Biochemist: Which surface of the target does this nanobody cover? The target is a carrier domain-containing protein from Actinomycetes, and I number both chains sequentially, without an antibody scheme.

Target: MSDTATIDPVLREQVVETICDLLPRVLKREVAGASESTTLMDDLGMSSTTGLELVLELEDRLEREISVEDLGRDNFETVGTLADYVAGNLLPEDE

Starting nanobody: QVQLVESGGGLVQAGGSLRLSCAASGSLHGINSMGWYRQAPGKQRELVAAIGAFFDIKYADSVKGRFTISRDNAKNTVYLQMNSLKPGDTAVYYCNLELLSRGSSSQYWGQGTQVTVSS

Folding the sequences together gives this model.
């Protein structure tokens, strides 16, 4: 586990914004005022299936694969915790 | 592209135990669910137990407290521990894997393994 490595703050902010943009599409409803502190499961009722759909949509928007091996419930606590995971777990594009 | 290898079925007396295993291999990006369904002759295939992408677990009511599903992520293998088996558990048990991709999903099924519980 190397999620303590320095995360690029510009990339992290891009991921936060992208998550917030995607939430209405993935949840199929309006999502008002989403921010990095928004709790995904508690505030938005996100299921594991919907959470995986969000990650797959993120891959498309970022044009990068995201490792899902260590992705778990704790990573979906808030928009911010998911963004930390995503920014730290992009796969190389030479595959 | 996805292969499922099942093991662990067999004949057992009522009250006994069996453990099923299902190892997945191939292109596994986007696993939404792994688990087991069962089908007895003349009946519809029914969910027994499944474990989801974030390890949320479902059981059929008829097996709660007797069966335990678990998953080894490093091996992409799911296990079903079946205790206190009853003749009504007799069925072919099928491993199931669901993959999500953008805008679609795919399901994969094992060949099935027979579990027979004699009274």
């Amino acid at each position: 586990m190397s999620d303590t490595a320095t995360i690029d703050p510009v990339l992290r902010e891009q991921v936060v914004e992208t998550i917030c943009d995607l939430l209405p599409r993935v949840l199929k409803r309006e999502v008002a005022g989403a921010s990095e502190s928004t709790t995904l499961m508690d505030d938005l009722g996100m299921s594991s299936t919907t959470g995986l759909e969000l990650v797959l949509e993120l891959e498309d928007r970022l044009e990068r694969e995201i490792s899902v091996e260590d992705l778990g419930r704790d990573n979906f606590e808030t928009v911010g915790t998911l963004a930390d995971y995503v920014a730290g777990n992009l796969l190389p594009e030479d595959e | 592209q996805v292969q499922l290898v099942e093991s662990g079925g067999g004949l057992v007396q009522a009250g006994g135990s069996l453990r099923l295993s299902c190892a997945a291999s191939g292109s596994l990006h986007g696993i939404n669910s792994m688990g087991w369904y069962r089908q007895a002759p003349g009946k519809q295939r029914e969910l027994v137990a499944a474990i989801g992408a974030f390890f949320d677990i479902k059981y059929a009511d008829s097996v709660k407290g007797r069966f335990t599903i678990s998953r080894d992520n490093a091996k992409n293998t799911v296990y079903l521990q079946m205790n206190s088996l009853k003749p009504g558990d007799t069925a072919v048990y099928y491993c199931n894997l669901e993959l999500l991709s953008r805008g679609s999903s795919s399901q994969y099924w094992g060949q099935g393994t027979q579990v027979t519980v004699s009274s």

Structural biologist: It covers the target's helical stretch from Ser48 to Asp60, plus nearby Val68, Leu71 and Phe76. The binder's CDR1 hydrogen-bonds to Thr49 and Glu59, CDR2 lies around Ser48, and CDR3 reaches Leu52, Leu56 and Asp60. All structures and outcomes here come from computation rather than measurement.

Biochemist: Is p.Leu100Val likely to make the binder stickier?

Structural biologist: No, likely far less sticky. Leu100 in the binder's CDR3 rests against the target's Leu52, and with valine the complex cannot be modelled reliably. The shorter, branched side chain may fail to reach that hydrophobic partner.

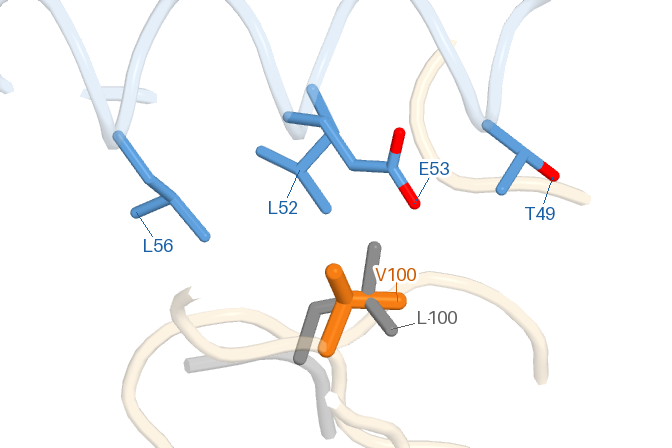
p.Leu100Val near the target's Thr49, Leu52, Glu53 and Leu56, with the old side chain gray, the new one orange and target residues blue. The close-ups each come from a single predicted structure, whose polar contacts are dashed; the discussion ignores those that don't recur across predictions.

Biochemist: Tell me if p.Ala53Leu with p.Phe54Arg compromises binding.

Structural biologist: Yes, predicted binding is compromised. In CDR2, Ala53 only grazes the target's Ser48 and Leu52, while the binder's Phe54 lies against Ser48, Gly51, Leu71 and Phe76. The variant has no dependable placement. A charge in that largely nonpolar patch could be costly, but this step cannot separate the mutations.

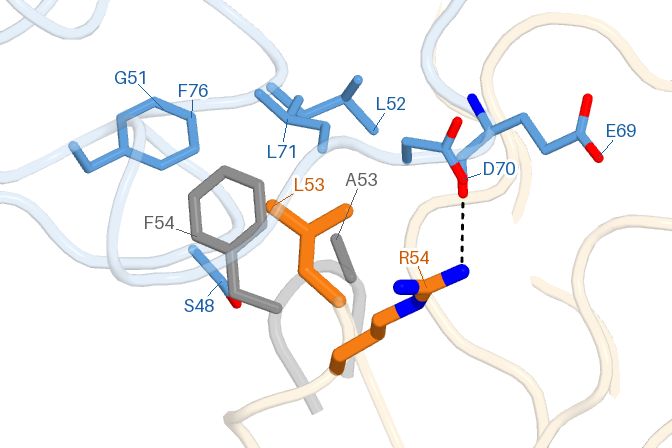
p.Ala53Leu and p.Phe54Arg with the target's Ser48, Gly51, Leu52, Leu71 and Phe76.

Biochemist: What does p.Phe54Gly with p.Asp56Leu do to binding?

Structural biologist: It greatly weakens predicted binding, leaving the arrangement uncertain. Glycine removes the binder's Phe54 ring, and leucine cannot make the side-chain hydrogen bond that aspartate can offer the target's Ser48. Either loss could matter.

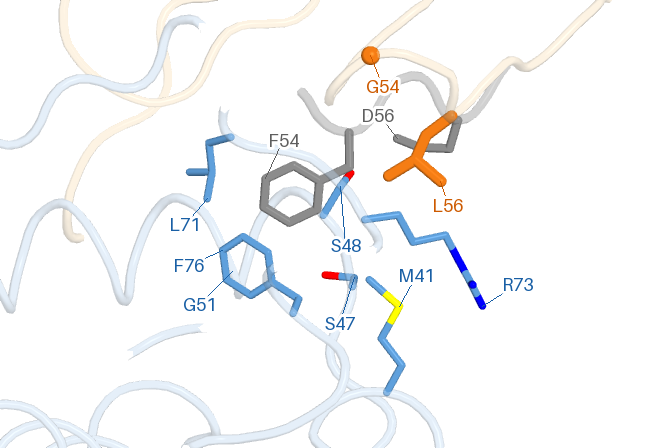
p.Phe54Gly and p.Asp56Leu laid onto the earlier pose, with the target's Ser48, Gly51, Leu71 and Phe76.

Biochemist: If the starting design acquires p.Asp56Glu, which direction would binding move?

Structural biologist: Probably nowhere; the prediction stays flat. Glutamate keeps the hydrogen bond to the target's Ser48, so a longer reach to the same acidic group seems acceptable. The starting design remains the best so far.

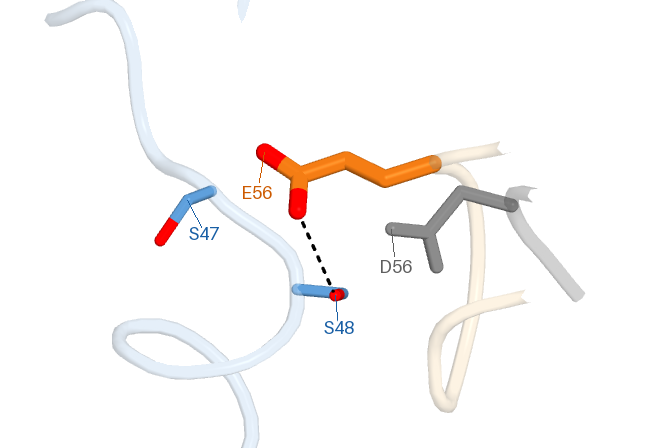
p.Asp56Glu beside the target's Ser47 and Ser48.

Biochemist: What would you expect from p.Gly52Tyr?

Structural biologist: Stronger binding, probably. The binder's Gly52 has no consistent contact, and tyrosine only brushes the target's Ser48 and Thr49. However, the backbones of the binder's Phe55 and Asp56 gain hydrogen bonds to Ser48, and Asp56 also bonds to that serine's backbone. The binder's His29 loses the target's Val68. I infer that the ring helps settle CDR2 around the serine. This becomes the best design so far.

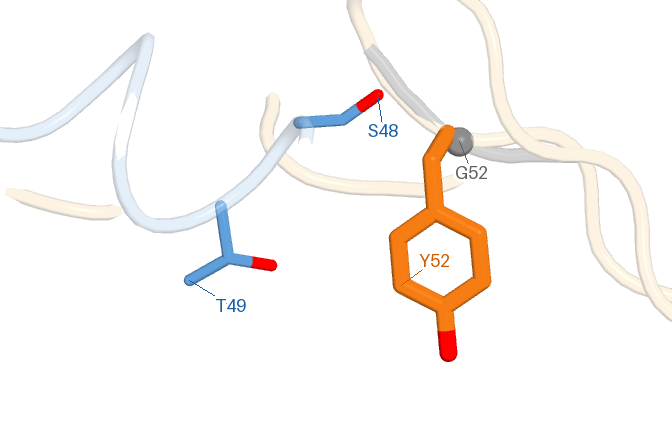
p.Gly52Tyr beside the target's Ser48 and Thr49.

Biochemist: Is it fair to say that adding p.Leu100Met outperforms that design?

Structural biologist: No, predicted performance is on par. Methionine keeps the contact with the target's Leu52 and adds Thr49, Glu53 and Leu56. Its flexibility may offset the wider coverage. Leucine stays.

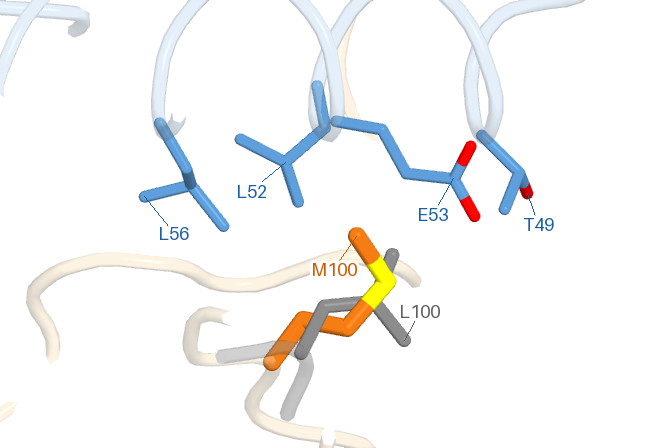
p.Leu100Met with the target's Thr49, Leu52, Glu53 and Leu56.

Biochemist: Is p.Ala53Ile likely to make the binder stickier?

Structural biologist: Yes, likely stickier. Alanine hardly reaches the target's Ser48, whereas isoleucine leans on the target's Leu52, a natural hydrophobic partner. The binder's Phe54 gains a backbone hydrogen bond to Ser48 and contact with Val68. The binder's Asp56 gives up some bonding to Ser48 but keeps its bond to that residue's backbone. The trade appears favorable, and Ile53 joins Tyr52 in the best design so far.

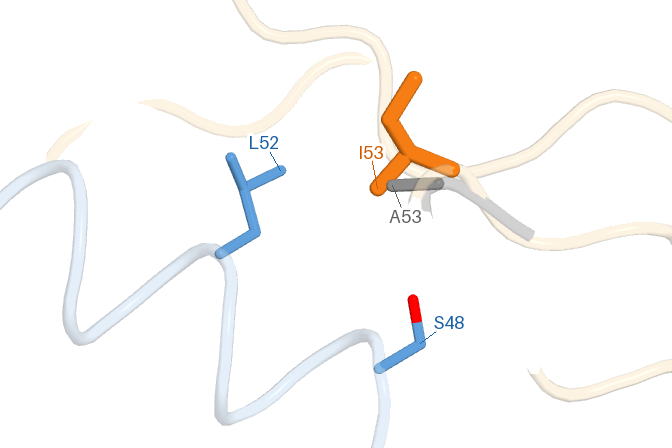
p.Ala53Ile with the target's Ser48 and Leu52.

Biochemist: Tell me if p.Asp56Phe compromises binding.

Structural biologist: Yes, severely, in the prediction. The binder's Asp56 sits against the target's Ser48 and hydrogen-bonds to its backbone, while phenylalanine finds no lasting contact. The binder's Phe54 also loses its bond to Ser48 and its contacts with Gly51 and Val68. Since glutamate is tolerated earlier, position 56 seems to need a hydrogen-bond acceptor, which a phenyl ring cannot properly supply.

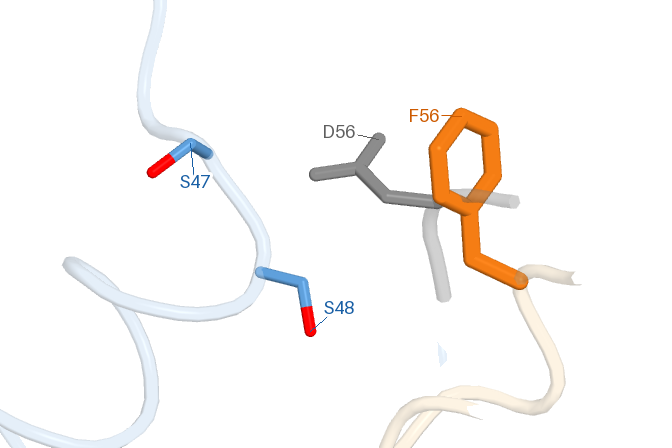
p.Asp56Phe beside the target's Ser47 and Ser48.

Biochemist: What does p.Asn32Ser with p.Tyr52His do to binding?

Structural biologist: It sharply weakens predicted binding. Asn32 in CDR1 hydrogen-bonds to the target's Thr49 and touches its Leu52, while the binder's Tyr52 now rests on Ser48. The variant yields no trustworthy complex. Both replacements are smaller and may fall short of their partners, though I cannot apportion the loss.

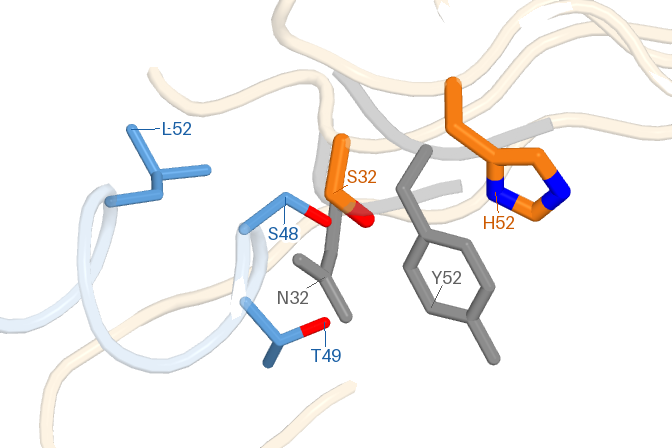
p.Asn32Ser and p.Tyr52His with the target's Ser48, Thr49 and Leu52.

Biochemist: If the best design so far acquires p.Tyr52Thr alone, where would binding move?

Structural biologist: Far downward, most likely. Threonine only skims the target's Ser48, and the binder's Phe54 loses both its bond to that serine and its contact with Gly51. CDR1 adjusts: His29 gains the target's Glu59 and Val68, while Asn32 gains a bond to Ser48 but loses its packing against Thr49. Those gains apparently cannot replace the support a large ring gives CDR2.

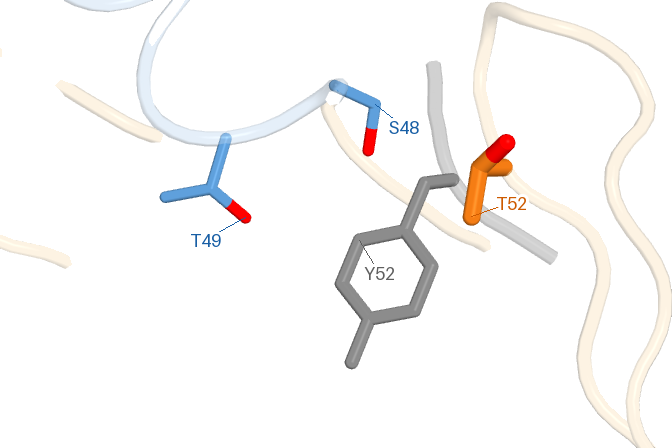
p.Tyr52Thr beside the target's Ser48 and Thr49.

Biochemist: What would you expect from p.Phe54Trp?

Structural biologist: Much weaker binding, likely. The binder's Phe54 nestles among the target's Gly51, Leu52, Val55, Val68, Leu71 and Phe76. Tryptophan touches Ser48 and Gly72 and hydrogen-bonds to the backbone of Leu71, but loses Val55, Val68 and the backbone bond to Ser48. The binder's Asp56 also stops nestling against Ser48. The larger ring probably cannot seat itself as phenylalanine does.

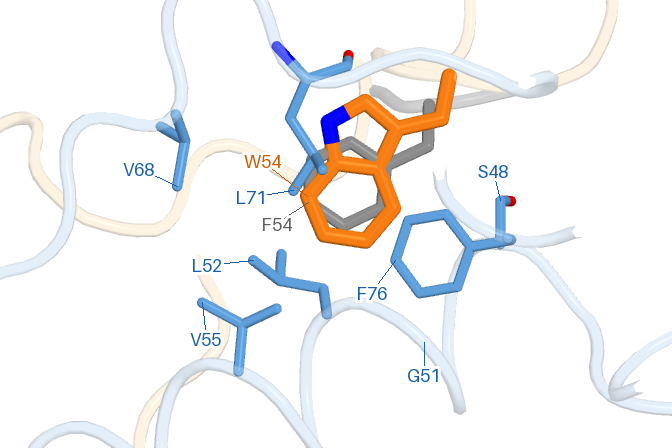
p.Phe54Trp among the target's Gly51, Leu52, Val55, Val68, Leu71 and Phe76.

Biochemist: Does the p.Phe55Met variant outperform the best design so far?

Structural biologist: No, it is predicted to underperform by a wide margin. The binder's Phe55 covers the target's Met41, Ser47, Ser48, Arg73 and Phe76, with a backbone hydrogen bond to Ser48. Methionine holds none of these consistently. The binder's Phe54 loses its Ser48 bond and Gly51, and Asn32 loses the target's Leu52, with only scattered gains elsewhere. A flat, rigid ring seems to suit this patch better than a flexible chain.

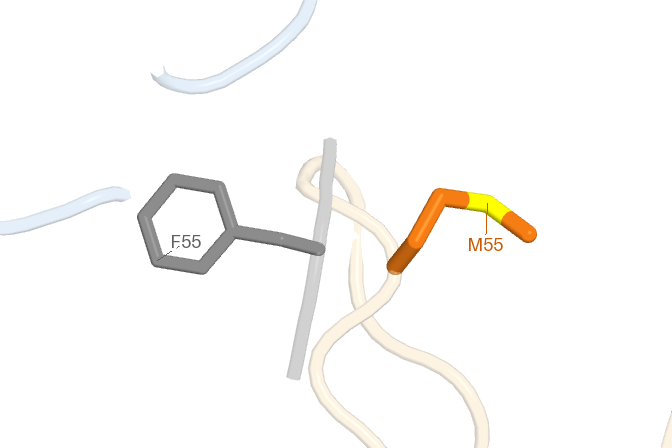
p.Phe55Met, with the earlier binder laid onto the new pose and no target residue close enough to draw.

Biochemist: Are p.Tyr52Arg and p.Asp56Gln together likely to make it stickier?

Structural biologist: No, likely much less sticky, and the binding mode is unresolved. Both original residues contact the target's Ser48. Losing the ring could unsettle CDR2, as could shifting its charge toward positive near the target's Arg73, but neither mutation is isolated.

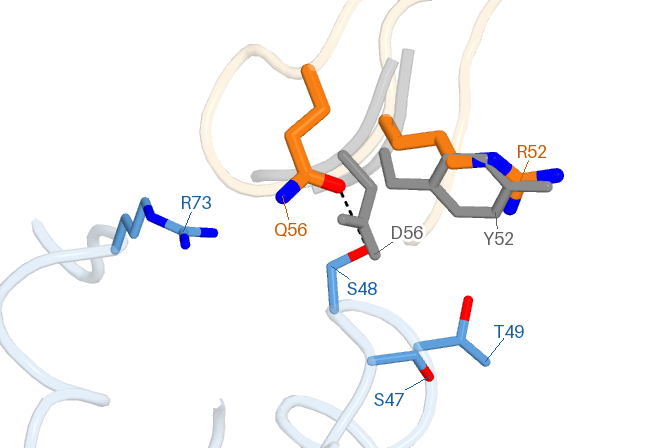
p.Tyr52Arg and p.Asp56Gln with the target's Ser47, Ser48, Thr49 and Arg73.

Biochemist: Tell me if p.His29Lys with p.Lys58Asp compromises binding.

Structural biologist: It doesn't; predicted binding strengthens. In CDR1, His29 by now only grazes the target's Leu56 and Glu59, and lysine just brushes Glu59. The binder's position 58, in CDR2, makes no regular contact before or after. Lysine near an acidic surface is plausible, but the contacts don't explain the gain, and neither mutation can take the credit alone. Both enter the best design so far.

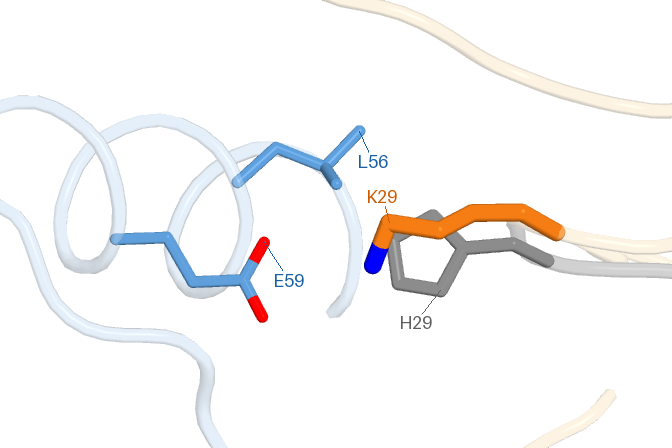
p.His29Lys near the target's Leu56 and Glu59.

Biochemist: What does p.Leu100Met do in this new background?

Structural biologist: Nothing notable; predicted binding holds steady. Methionine again spreads from the target's Leu52 to Thr49, Glu53 and Leu56, so touching more residues need not bring an advantage. Leucine is kept.

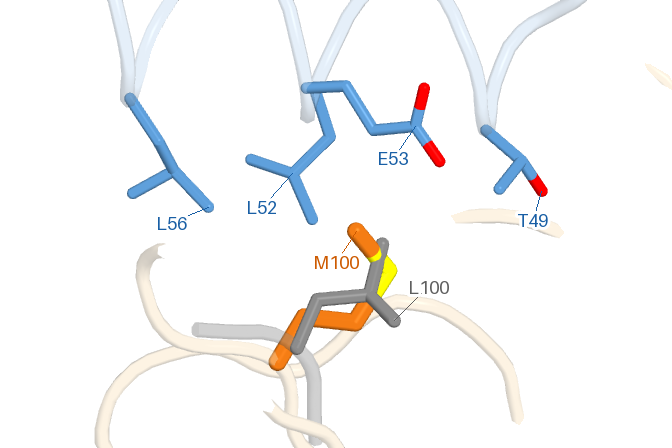
p.Leu100Met in this background, with the target's Thr49, Leu52, Glu53 and Leu56.

Biochemist: With p.Tyr52Arg and p.Leu100Gln, which way would binding move?

Structural biologist: Steeply downward, most likely, with no credible docking. The binder gives up the ring on the target's Ser48 and puts a polar amide where leucine meets the target's Leu52. Arginine at binder position 52 also features in an earlier large drop, but it never appears alone, so its share is unclear.

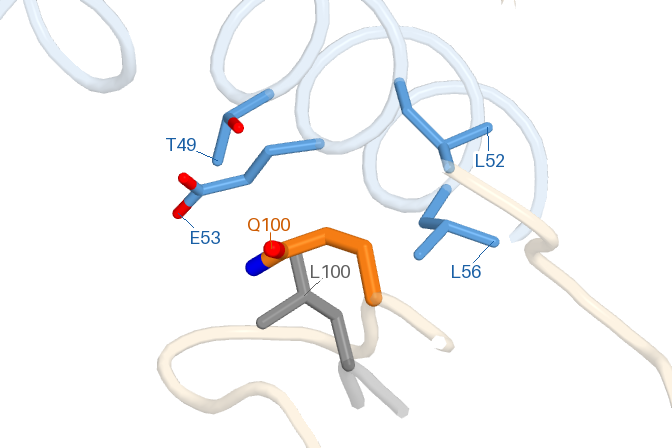
p.Leu100Gln with the target's Thr49, Leu52, Glu53 and Leu56.

Biochemist: What would you expect from p.Ile31Val with p.Asn32Thr?

Structural biologist: Far weaker binding, probably, and the model cannot place the binder with confidence. In CDR1, Ile31 has only a glancing contact with the target's Leu52, whereas Asn32 touches that leucine and hydrogen-bonds to Thr49. I suspect the lost amide, although valine could also disturb the loop.

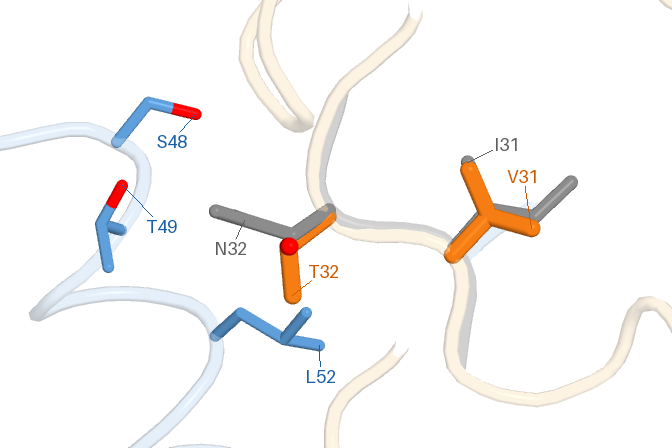
p.Ile31Val and p.Asn32Thr laid onto the earlier pose, with the target's Ser48, Thr49 and Leu52.

Biochemist: Which design comes out best overall?

Structural biologist: The one carrying p.His29Lys, p.Gly52Tyr, p.Ala53Ile and p.Lys58Asp. It is predicted to bind far better than the start, with a confidently modelled interface.

Final nanobody: QVQLVESGGGLVQAGGSLRLSCAASGSLKGINSMGWYRQAPGKQRELVAAIYIFFDIDYADSVKGRFTISRDNAKNTVYLQMNSLKPGDTAVYYCNLELLSRGSSSQYWGQGTQVTVSS

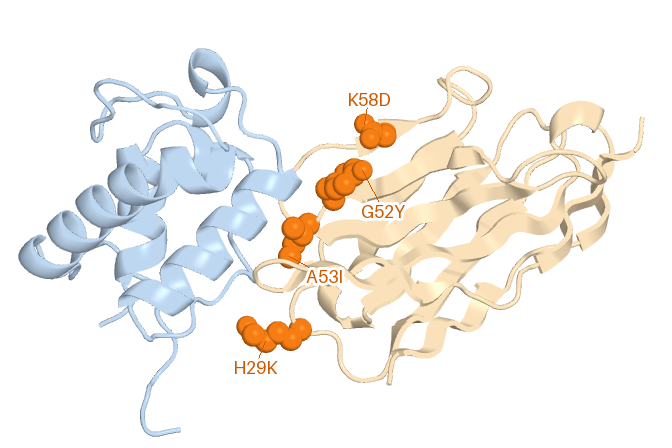
The whole final complex, with the target pale blue, the binder pale orange and side chains that differ from the start as orange spheres.

Biochemist: So what does this target want from a binder?

Structural biologist: The predictions favor a CDR2 fitted closely around the target's Ser48. On the binder, that means tyrosine at 52, hydrophobic isoleucine at 53, an acidic hydrogen-bond acceptor at 56, and phenylalanines at 54 and 55 that cover nonpolar surface while their backbones bond to the serine.

Beside that loop, they favor leucine or methionine at binder position 100, against the target's Leu52. Asn32 is worth keeping for its bond to the target's Thr49, though it only ever changes alongside another residue. The binder's Arg102, never varied, forms salt bridges with the target's Glu57 and Asp60 despite a like charge nearby at Arg25. The binder's Lys29 and Asp58 are supported only as a pair.

The predictions argue against shrinking binder positions 52 or 100, enlarging the ring at 54, replacing the ring at 55 with a flexible chain, or putting a bulky hydrophobic group at 56.